# Shaping a nanobody against CutA

A tryptophan sits on a strand of CutA, the bacterial divalent-cation tolerance protein, offering its broad ring to a binder. The same site holds several glutamates, a loop carrying a proline and a tyrosine, and parts of helices. The binder here is a 124-residue nanobody.

Target sequence: MLVVLCTCPPDQANRIAKVLVEQRVAACVNVTPSVQSIYRWQNELQKEEEALLLIKTSEAVWPALEKTLQQLHPYEVPEIIALPVARAATSYQRWVEENLCTD

Starting nanobody: QVKLEESGGGSVQTGGSLRLTCAASGRTDSIKAMGWFRQAPGKEREFVSGIFFKNGYTGYADSVKGRFTISRDNAKNTVDLQMNSLKPEDTAIYYCAADTRPKPSFKVNGYDYWGQGTQVTVSS

In silico complex, binder last:
């Protein structure tokens, strides 16, 4: 099981989340509506308001998820980071697997 | 380098319409977003509208939403701002700008390239 972190413009978060779940490349997406993103661009600090998506998926579905995110995302280089889930409640892990498209 | 040139500014009565065009030349493949900003006398430059080039995602300032429409012509490397239902408070110098960041935004600080500006005047 994977948790995927992805940031996007705040008003794009619900659209992206809906498509990922509808296409069954994610079982669930949590939307954190406002985070501050601080980064350097051309030696200047940038401060942007973004939404953070917490995406639940599987190793098997990851290639399809990444492809779909790249296609949906308005950024040329979106932040998409997958973290392995060390432990999950058995019933939740089963529910996630049942809600993903395999093959 | 990227060069931006605005056209279409002018004077119009309240309720009128204008169409601004921004033409990009040079290293246009580096552009990830374009936007329109405006500066009224005695005020700071503010965001009006923008468009991301990857998927056409558009943003609008609340004050212009529903009245202004941004559009892009990929073949001509132009971005247009159709301004309808103009009000005296829309009077400003309008600047075209280009953002080359891989993660572009609609904030003024992120735009690397700017046009010289075109005057829009809306009379009562």
């Amino acid at each position: 099981m994977l948790v995927v972190l992805c940031t996007c413009p705040p008003d794009q978060a619900n659209r992206i989340a809906k498509v990922l779940v509808e296409q069954r490349v994610a079982a669930c997406v949590n939307v954190t509506p406002s985070v501050q993103s601080i980064y350097r661009w051309q030696n200047e600090l940038q401060k942007e308001e973004e939404a953070l998506l917490l995406i639940k998926t599987s190793e098997a579905v990851w290639p399809a998820l990444e492809k779909t995110l790249q296609q949906l995302h308005p950024y040329e280089v979106p932040e998409i980071i997958a973290l392995p889930v060390a432990r999950a409640a058995t019933s939740y892990q089963r529910w996630v697997e049942e809600n993903l498209c395999t093959d | 380098q990227v060069k931006l040139e605005e056209s279409g500014g002018g004077s119009v009565q309240t309720g009128g319409s204008l169409r601004l065009t921004c033409a990009a030349s040079g290293r246009t493949d580096s552009i990830k977003a374009m936007g329109w900003f405006r500066q009224a006398p005695g005020k700071e430059r503010e965001f009006v509208s923008g468009i991301f080039f990857k998927n056409g995602y558009t943003g609008y300032a609340d004050s212009v939403k529903g009245r202004f429409t941004i559009s892009r012509d990929n073949a001509k490397n132009t971005v247009d701002l159709q301004m309808n239902s103009l009000k005296p408070e829309d009077t400003a110098i309008y600047y075209c700008a280009a953002d080359t960041r891989p993660k572009p935004s609609f904030k003024v600080n992120g735009y690397d390239y700017w046009g010289q500006g075109t005057q829009v005047t809306v009379s009562s």

All structures and changes in binding described here come from computation, and none has been measured. Residues are numbered sequentially along each chain, with no antibody numbering scheme.

At the start, the nanobody's CDR2 lies along the target's Q70 to Y75 stretch and reaches the helix bearing D11 and Q12. CDR3 crosses the strands carrying target Y39, W41, E48 and E50. Every edit is to the nanobody, and each variant is built from the best design so far.

## CDR2 along the target's P74 loop

The first variant is N55G. Binder N55 hydrogen-bonds to the backbone of target L72 and rests against P74. The variant is predicted to bind the target worse, and it is set aside. Glycine makes no lasting contact, and a distant bond from binder K107 to the target's K47 backbone also disappears. Removing the side chain probably leaves this edge of the loop uncovered.

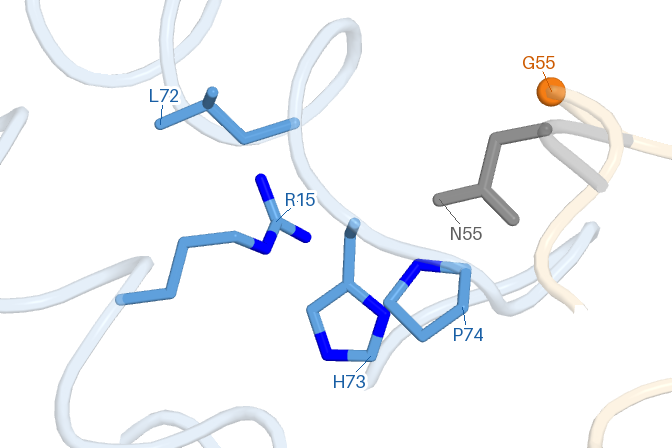
N55G beside target R15, L72, H73 and P74, with the old side chain in gray, the new residue in orange and the target in blue. The close-ups each come from a single predicted structure, whose polar contacts are dashed; the text goes by what most predictions agree on, which may be fewer bonds.

Next door, K54V replaces a lysine that hydrogen-bonds to the backbone of target Q70, H73 and Y75 and leans on P74 and Y75. Compared with the best design so far, it is predicted to preserve affinity, and it is not adopted. Valine loses the hydrogen bonds but touches P74, Y75 and E76. The nanobody also resettles, with its N55 finding new backbone partners in target Q71 and H73, which may offset the loss.

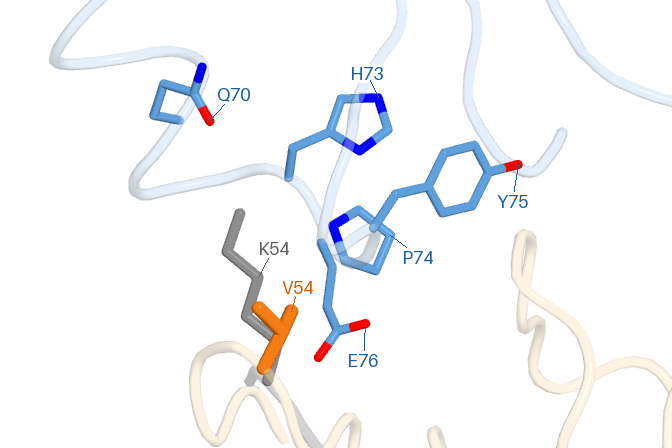
K54V with target Q70, H73, P74, Y75 and E76.

N55V again replaces the asparagine that meets the target's L72 backbone and P74. Its predicted binding is level with the best design so far, so asparagine stays. Valine gives up the hydrogen bond but keeps the contact with P74. Since glycine fares worse, nonpolar contact seems able to stand in for the polar bond here.

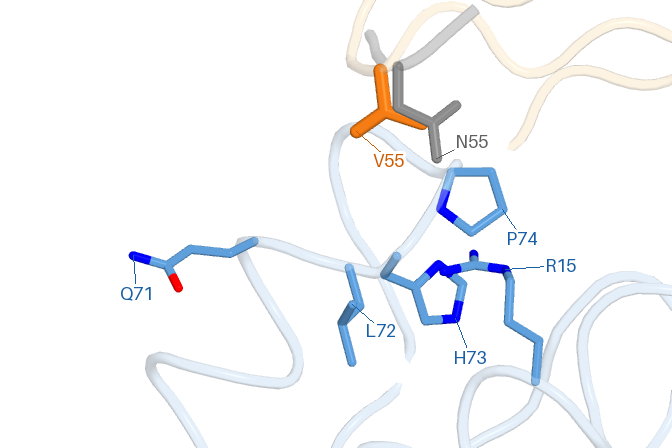
N55V with target R15, Q71, L72, H73 and P74.

## CDR3 across the target's strands

P104M changes a CDR3 proline that only grazes target Y75. Predicted binding stays put, and the edit is dropped. Methionine sits more fully against Y75, but neighbouring contacts reshuffle, and binder Y57 loses its hydrogen bond to target D11. The gains and losses may simply cancel.

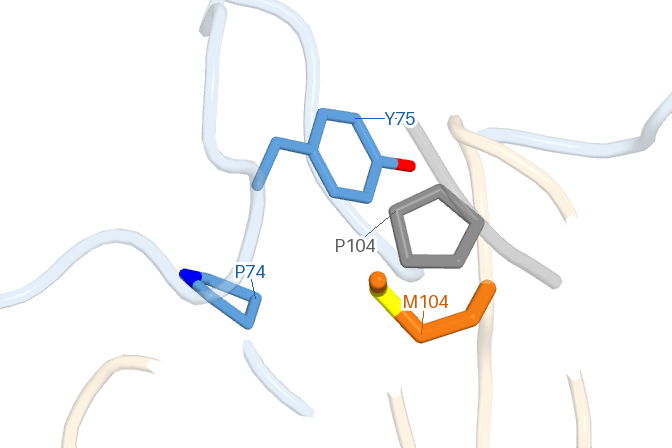
P104M with target P74 and Y75.

R101G removes an arginine that hydrogen-bonds to target Y39 and Q46, lies against W41 and forms a salt bridge with E48. The edit is predicted to be beneficial for binding, and this variant becomes the best design so far. Glycine merely brushes W41, so the local contacts do not explain the gain. The nanobody shifts, bringing its F52 to target Q12, N55 to the Q71 backbone and Y57 to R15, while giving up some other contacts. Perhaps the bulky arginine holds it in a less favorable position.

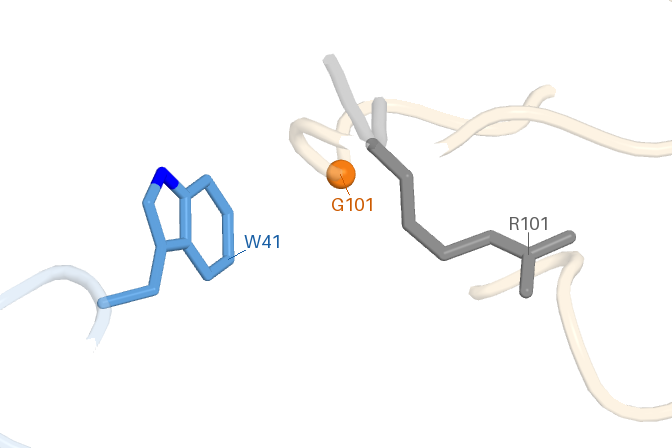
R101G near target W41, with the old binder laid onto the new pose.

K103S shortens a lysine that runs along target Y39, E50 and Y75 and forms a salt bridge with E50. With serine in place, the target is predicted to be engaged far worse, so lysine stays. Only the Y75 contact survives. Lysine probably does double duty, with its hydrocarbon stem against the tyrosines and its charged tip at the glutamate.

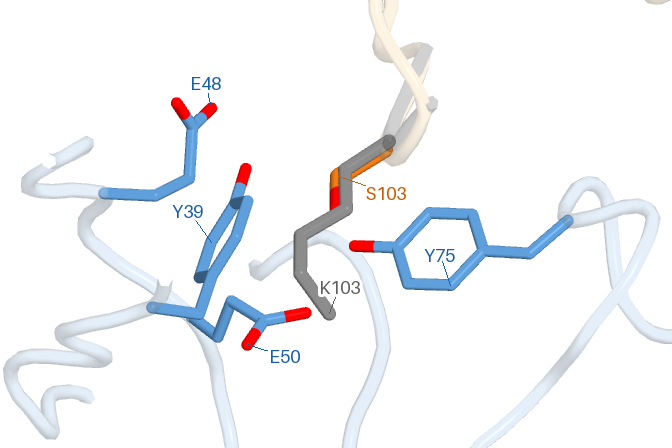
K103S with target Y39, E48, E50 and Y75.

## Both sides of target P74 and Y75

F52Y adds a hydroxyl to a CDR2 ring that touches target Q12 and P74. The variant is predicted to bind about as well as the best design so far and is not kept. Tyrosine adds contacts with P9 and D11, including a hydrogen bond to D11. Meanwhile binder N55 loses its bond to the target's Q71 backbone and binder S105 leaves P9, possibly erasing the benefit.

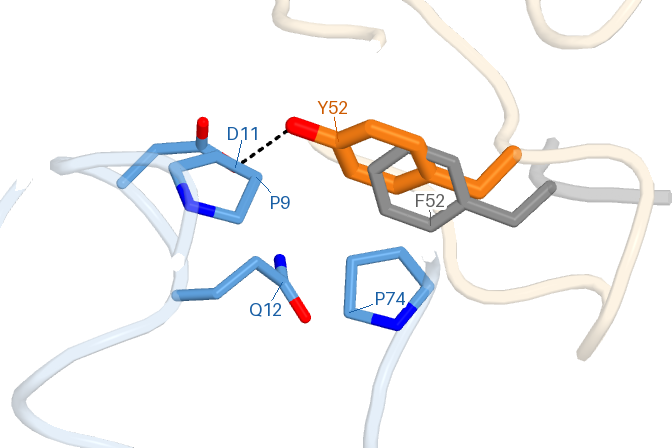
F52Y with target P9, D11, Q12 and P74.

N55I replaces an asparagine that now hydrogen-bonds to the backbone of target Q71 and L72. It is predicted to enhance affinity and is carried forward alongside G101. Isoleucine trades those bonds for close contact with L72, H73 and P74. The ordering of glycine, valine and isoleucine suggests that covering more of this patch with nonpolar surface helps, although the smaller residues were tried before R101G.

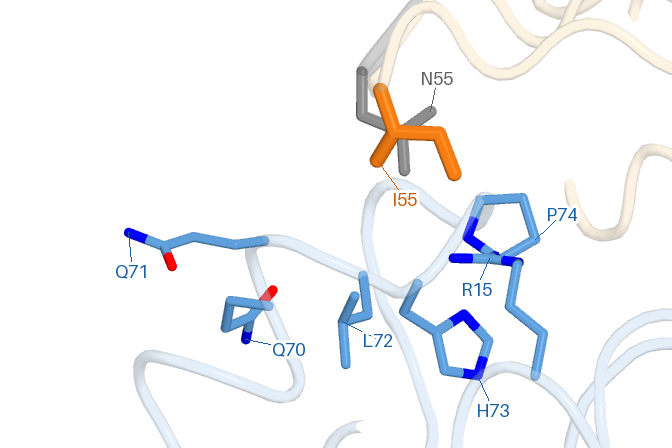
N55I with target R15, Q70, Q71, L72, H73 and P74.

K103V replaces the lysine spanning target Y39, Y75 and E50, where it makes its salt bridge. The prediction places this variant far below the best design so far, and it is discarded. Like serine, valine retains only Y75. The nanobody also moves, pulling its I55 off target L72. A short polar and a short nonpolar residue both fall well behind, which points to a need for reach, positive charge or both.

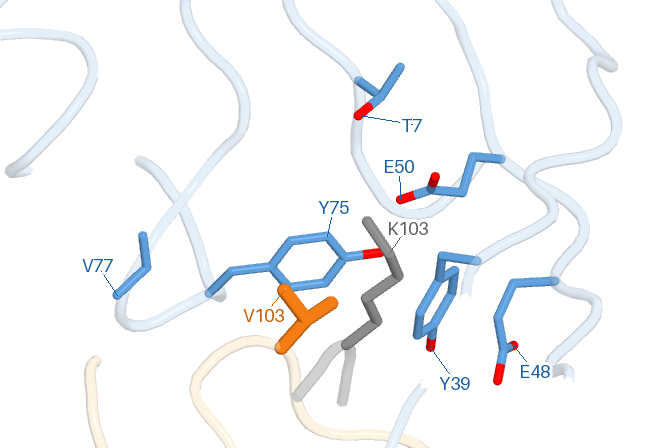
K103V with target T7, Y39, E48, E50, Y75 and V77.

F52Y returns, now with I55 present and the phenylalanine still touching target Q12 and P74. Predicted binding goes up, and Y52 joins the best design so far. Tyrosine again adds P9 and D11 and hydrogen-bonds to D11, while binder K107 gains contact with target E49. The two F52Y variants differ only at position 55. Isoleucine has no side-chain bond to Q71 to lose, which may be why the hydroxyl now pays. An edit that looks neutral can deserve another test once its neighbours change.

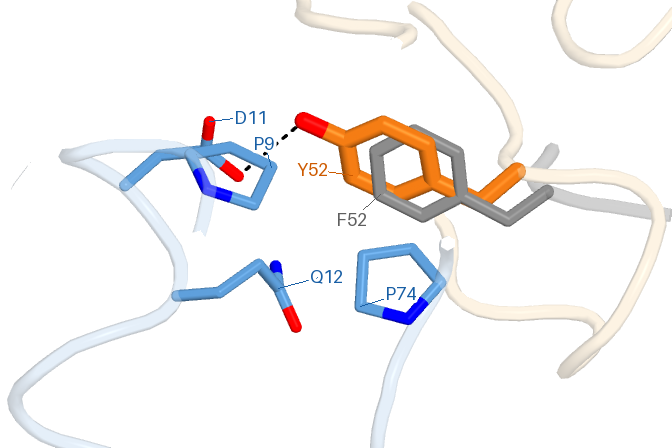
F52Y in the I55 background, with target P9, D11, Q12 and P74.

## The target's D11 helix and acidic strand

The next variant combines Y52F, I55N, S105R and K107S. Beforehand, binder Y52 touches target P9, D11, Q12 and P74 and bonds to D11, while I55 covers L72, H73 and P74. Binder S105 grazes P9, and K107 forms a salt bridge with E49. Together the edits are predicted to be detrimental, and none is kept.

R105 touches P9, forms a salt bridge with E48 and hydrogen-bonds to Y75 and the E49 backbone. However, F52 loses P9 and D11, N55 returns to backbone bonding, and S107 leaves E49 and only skims D11. Undoing the earlier CDR2 gains is a plausible cause, but the edits cannot be judged separately.

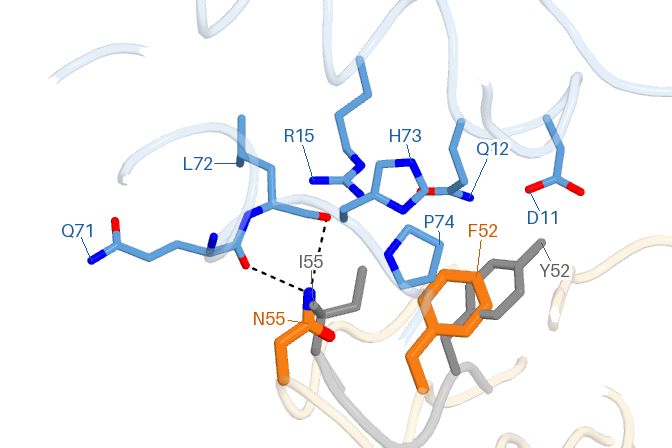
I55N and Y52F with target D11, Q12, R15, Q71, L72, H73 and P74.

N109S alters a CDR3 residue with no persistent target contact. With it in place, the target is predicted to be engaged as well as before, and the edit is left out. Serine also stays clear of the target, which probably accounts for the lack of effect.

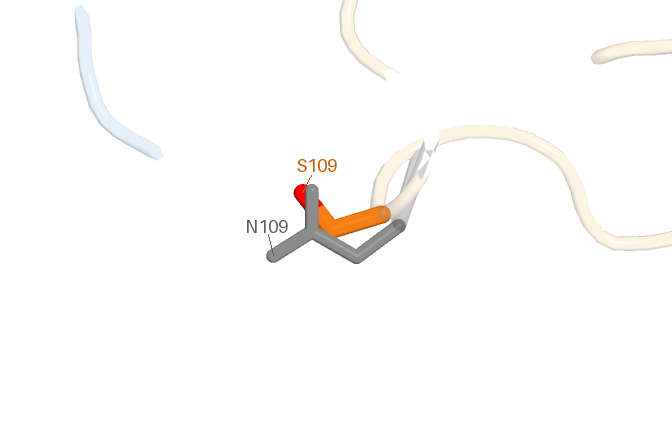
N109S, with no target residue close enough to be drawn.

Y52H replaces the tyrosine that bonds to target D11 and touches P9, Q12 and P74. The variant is predicted to bind far worse, so tyrosine remains. Histidine keeps only P74, and binder K54, F106 and K107 lose contacts too. Its smaller, more polar ring seems unable to span the gap from loop to helix, as both phenylalanine and tyrosine do.

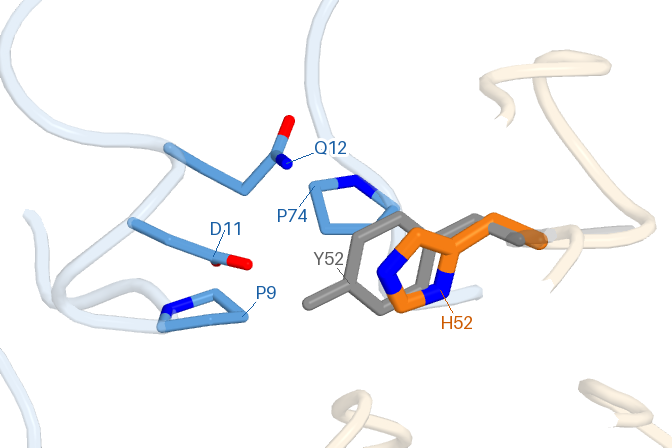
Y52H with target P9, D11, Q12 and P74.

## From target W41 to the P74 loop

G101K, K107L, V108I and D112N arrive together in CDR3. Binder G101 brushes target W41 and K107 pairs with E49, while V108 and D112 make no lasting contact. Compared with the best design so far, the set is predicted to enhance affinity, and all of it is carried forward.

K101 lies against W41 and forms a salt bridge with E48. L107 gives up the salt bridge to E49 but touches both that residue and P10. I108 stays off the target, and N112 just reaches W41. The set also removes a negative charge near an acidic surface. Several of these changes could help, and no variant isolates any of them.

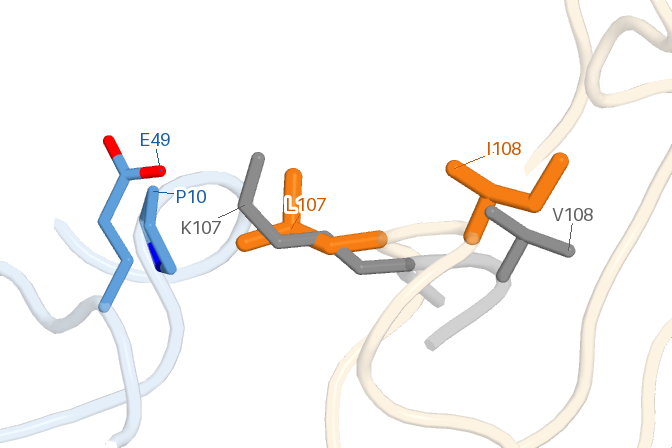
K107L and V108I with target P10 and E49.

K101E reverses the charge of the lysine that meets target W41 and E48. The prediction puts it far below the best design so far, and lysine stays. Glutamate only grazes W41 and Q42, the nanobody shifts, and its Y52 loses hold of target P9 and D11. Repulsion from E48 is a likely cause. Because glycine outdoes arginine here, the inference is that negative charge hurts, while positive charge alone guarantees nothing.

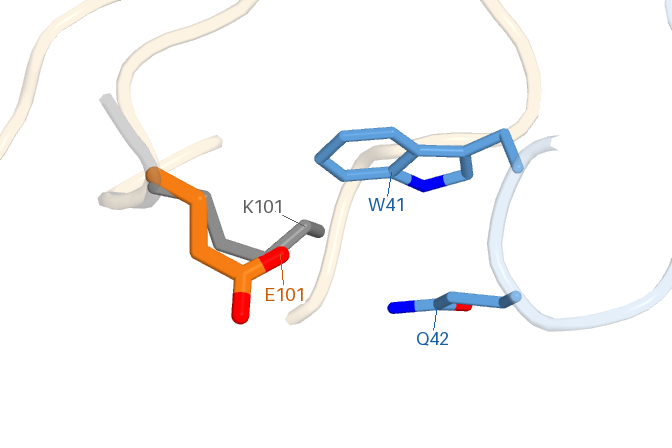
K101E near target W41 and Q42, with the old binder laid onto the new pose.

K54H replaces the lysine that bonds to the backbone of target Q70, H73 and Y75 and touches P74, Y75 and E76. Predicted binding is essentially unchanged, and the edit is not adopted. Histidine keeps the surface contacts without the hydrogen bonds, while binder K32 gains a salt bridge to target E76. As with valine, other contacts may compensate.

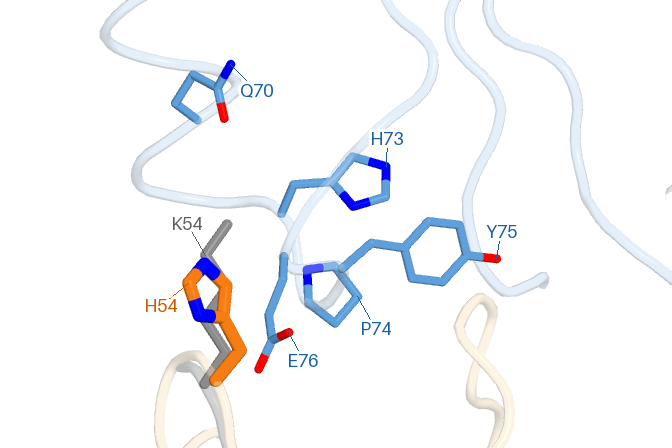
K54H with target Q70, H73, P74, Y75 and E76.

## What CutA wants from a binder

The best design overall carries F52Y, N55I, R101K (by way of glycine), K107L, V108I and D112N. It is predicted to bind far better than the starting nanobody, with a confidently modelled interface.

Final nanobody: QVKLEESGGGSVQTGGSLRLTCAASGRTDSIKAMGWFRQAPGKEREFVSGIYFKIGYTGYADSVKGRFTISRDNAKNTVDLQMNSLKPEDTAIYYCAADTKPKPSFLINGYNYWGQGTQVTVSS

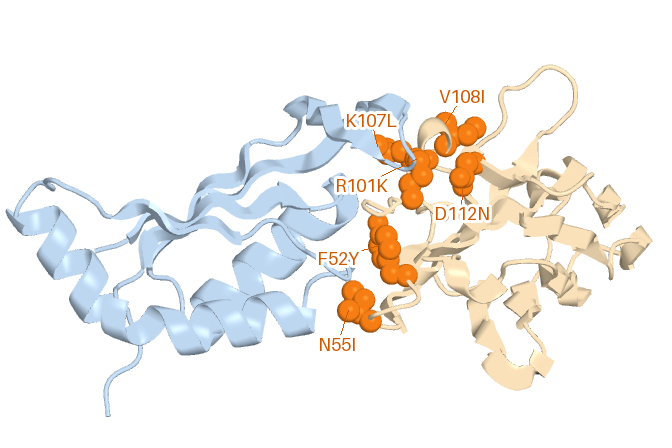
The final complex, with the target in pale blue, the binder in pale orange and the side chains that differ from the start as orange spheres.

In CDR3, the predictions favor lysine at binder position 103, reaching past target Y39 and Y75 to E50. Lysine also suits position 101, against W41 and E48, and leucine fits at 107, against P10 and E49, though both gain their support as part of a group of edits.

In CDR2, they favor a sizeable nonpolar side chain such as isoleucine at 55, covering target L72 to P74. Alongside it they favor tyrosine at 52, spanning from P74 to a hydrogen bond with D11. Binder positions 54, 104 and 109 tolerate the replacements tried.

The predictions argue against short side chains at 103, an acidic one at 101, histidine at 52 and glycine at 55. They also caution against judging a residue by its polar bonds alone, since the well-connected starting arginine at 101 is predicted to do less for binding than glycine.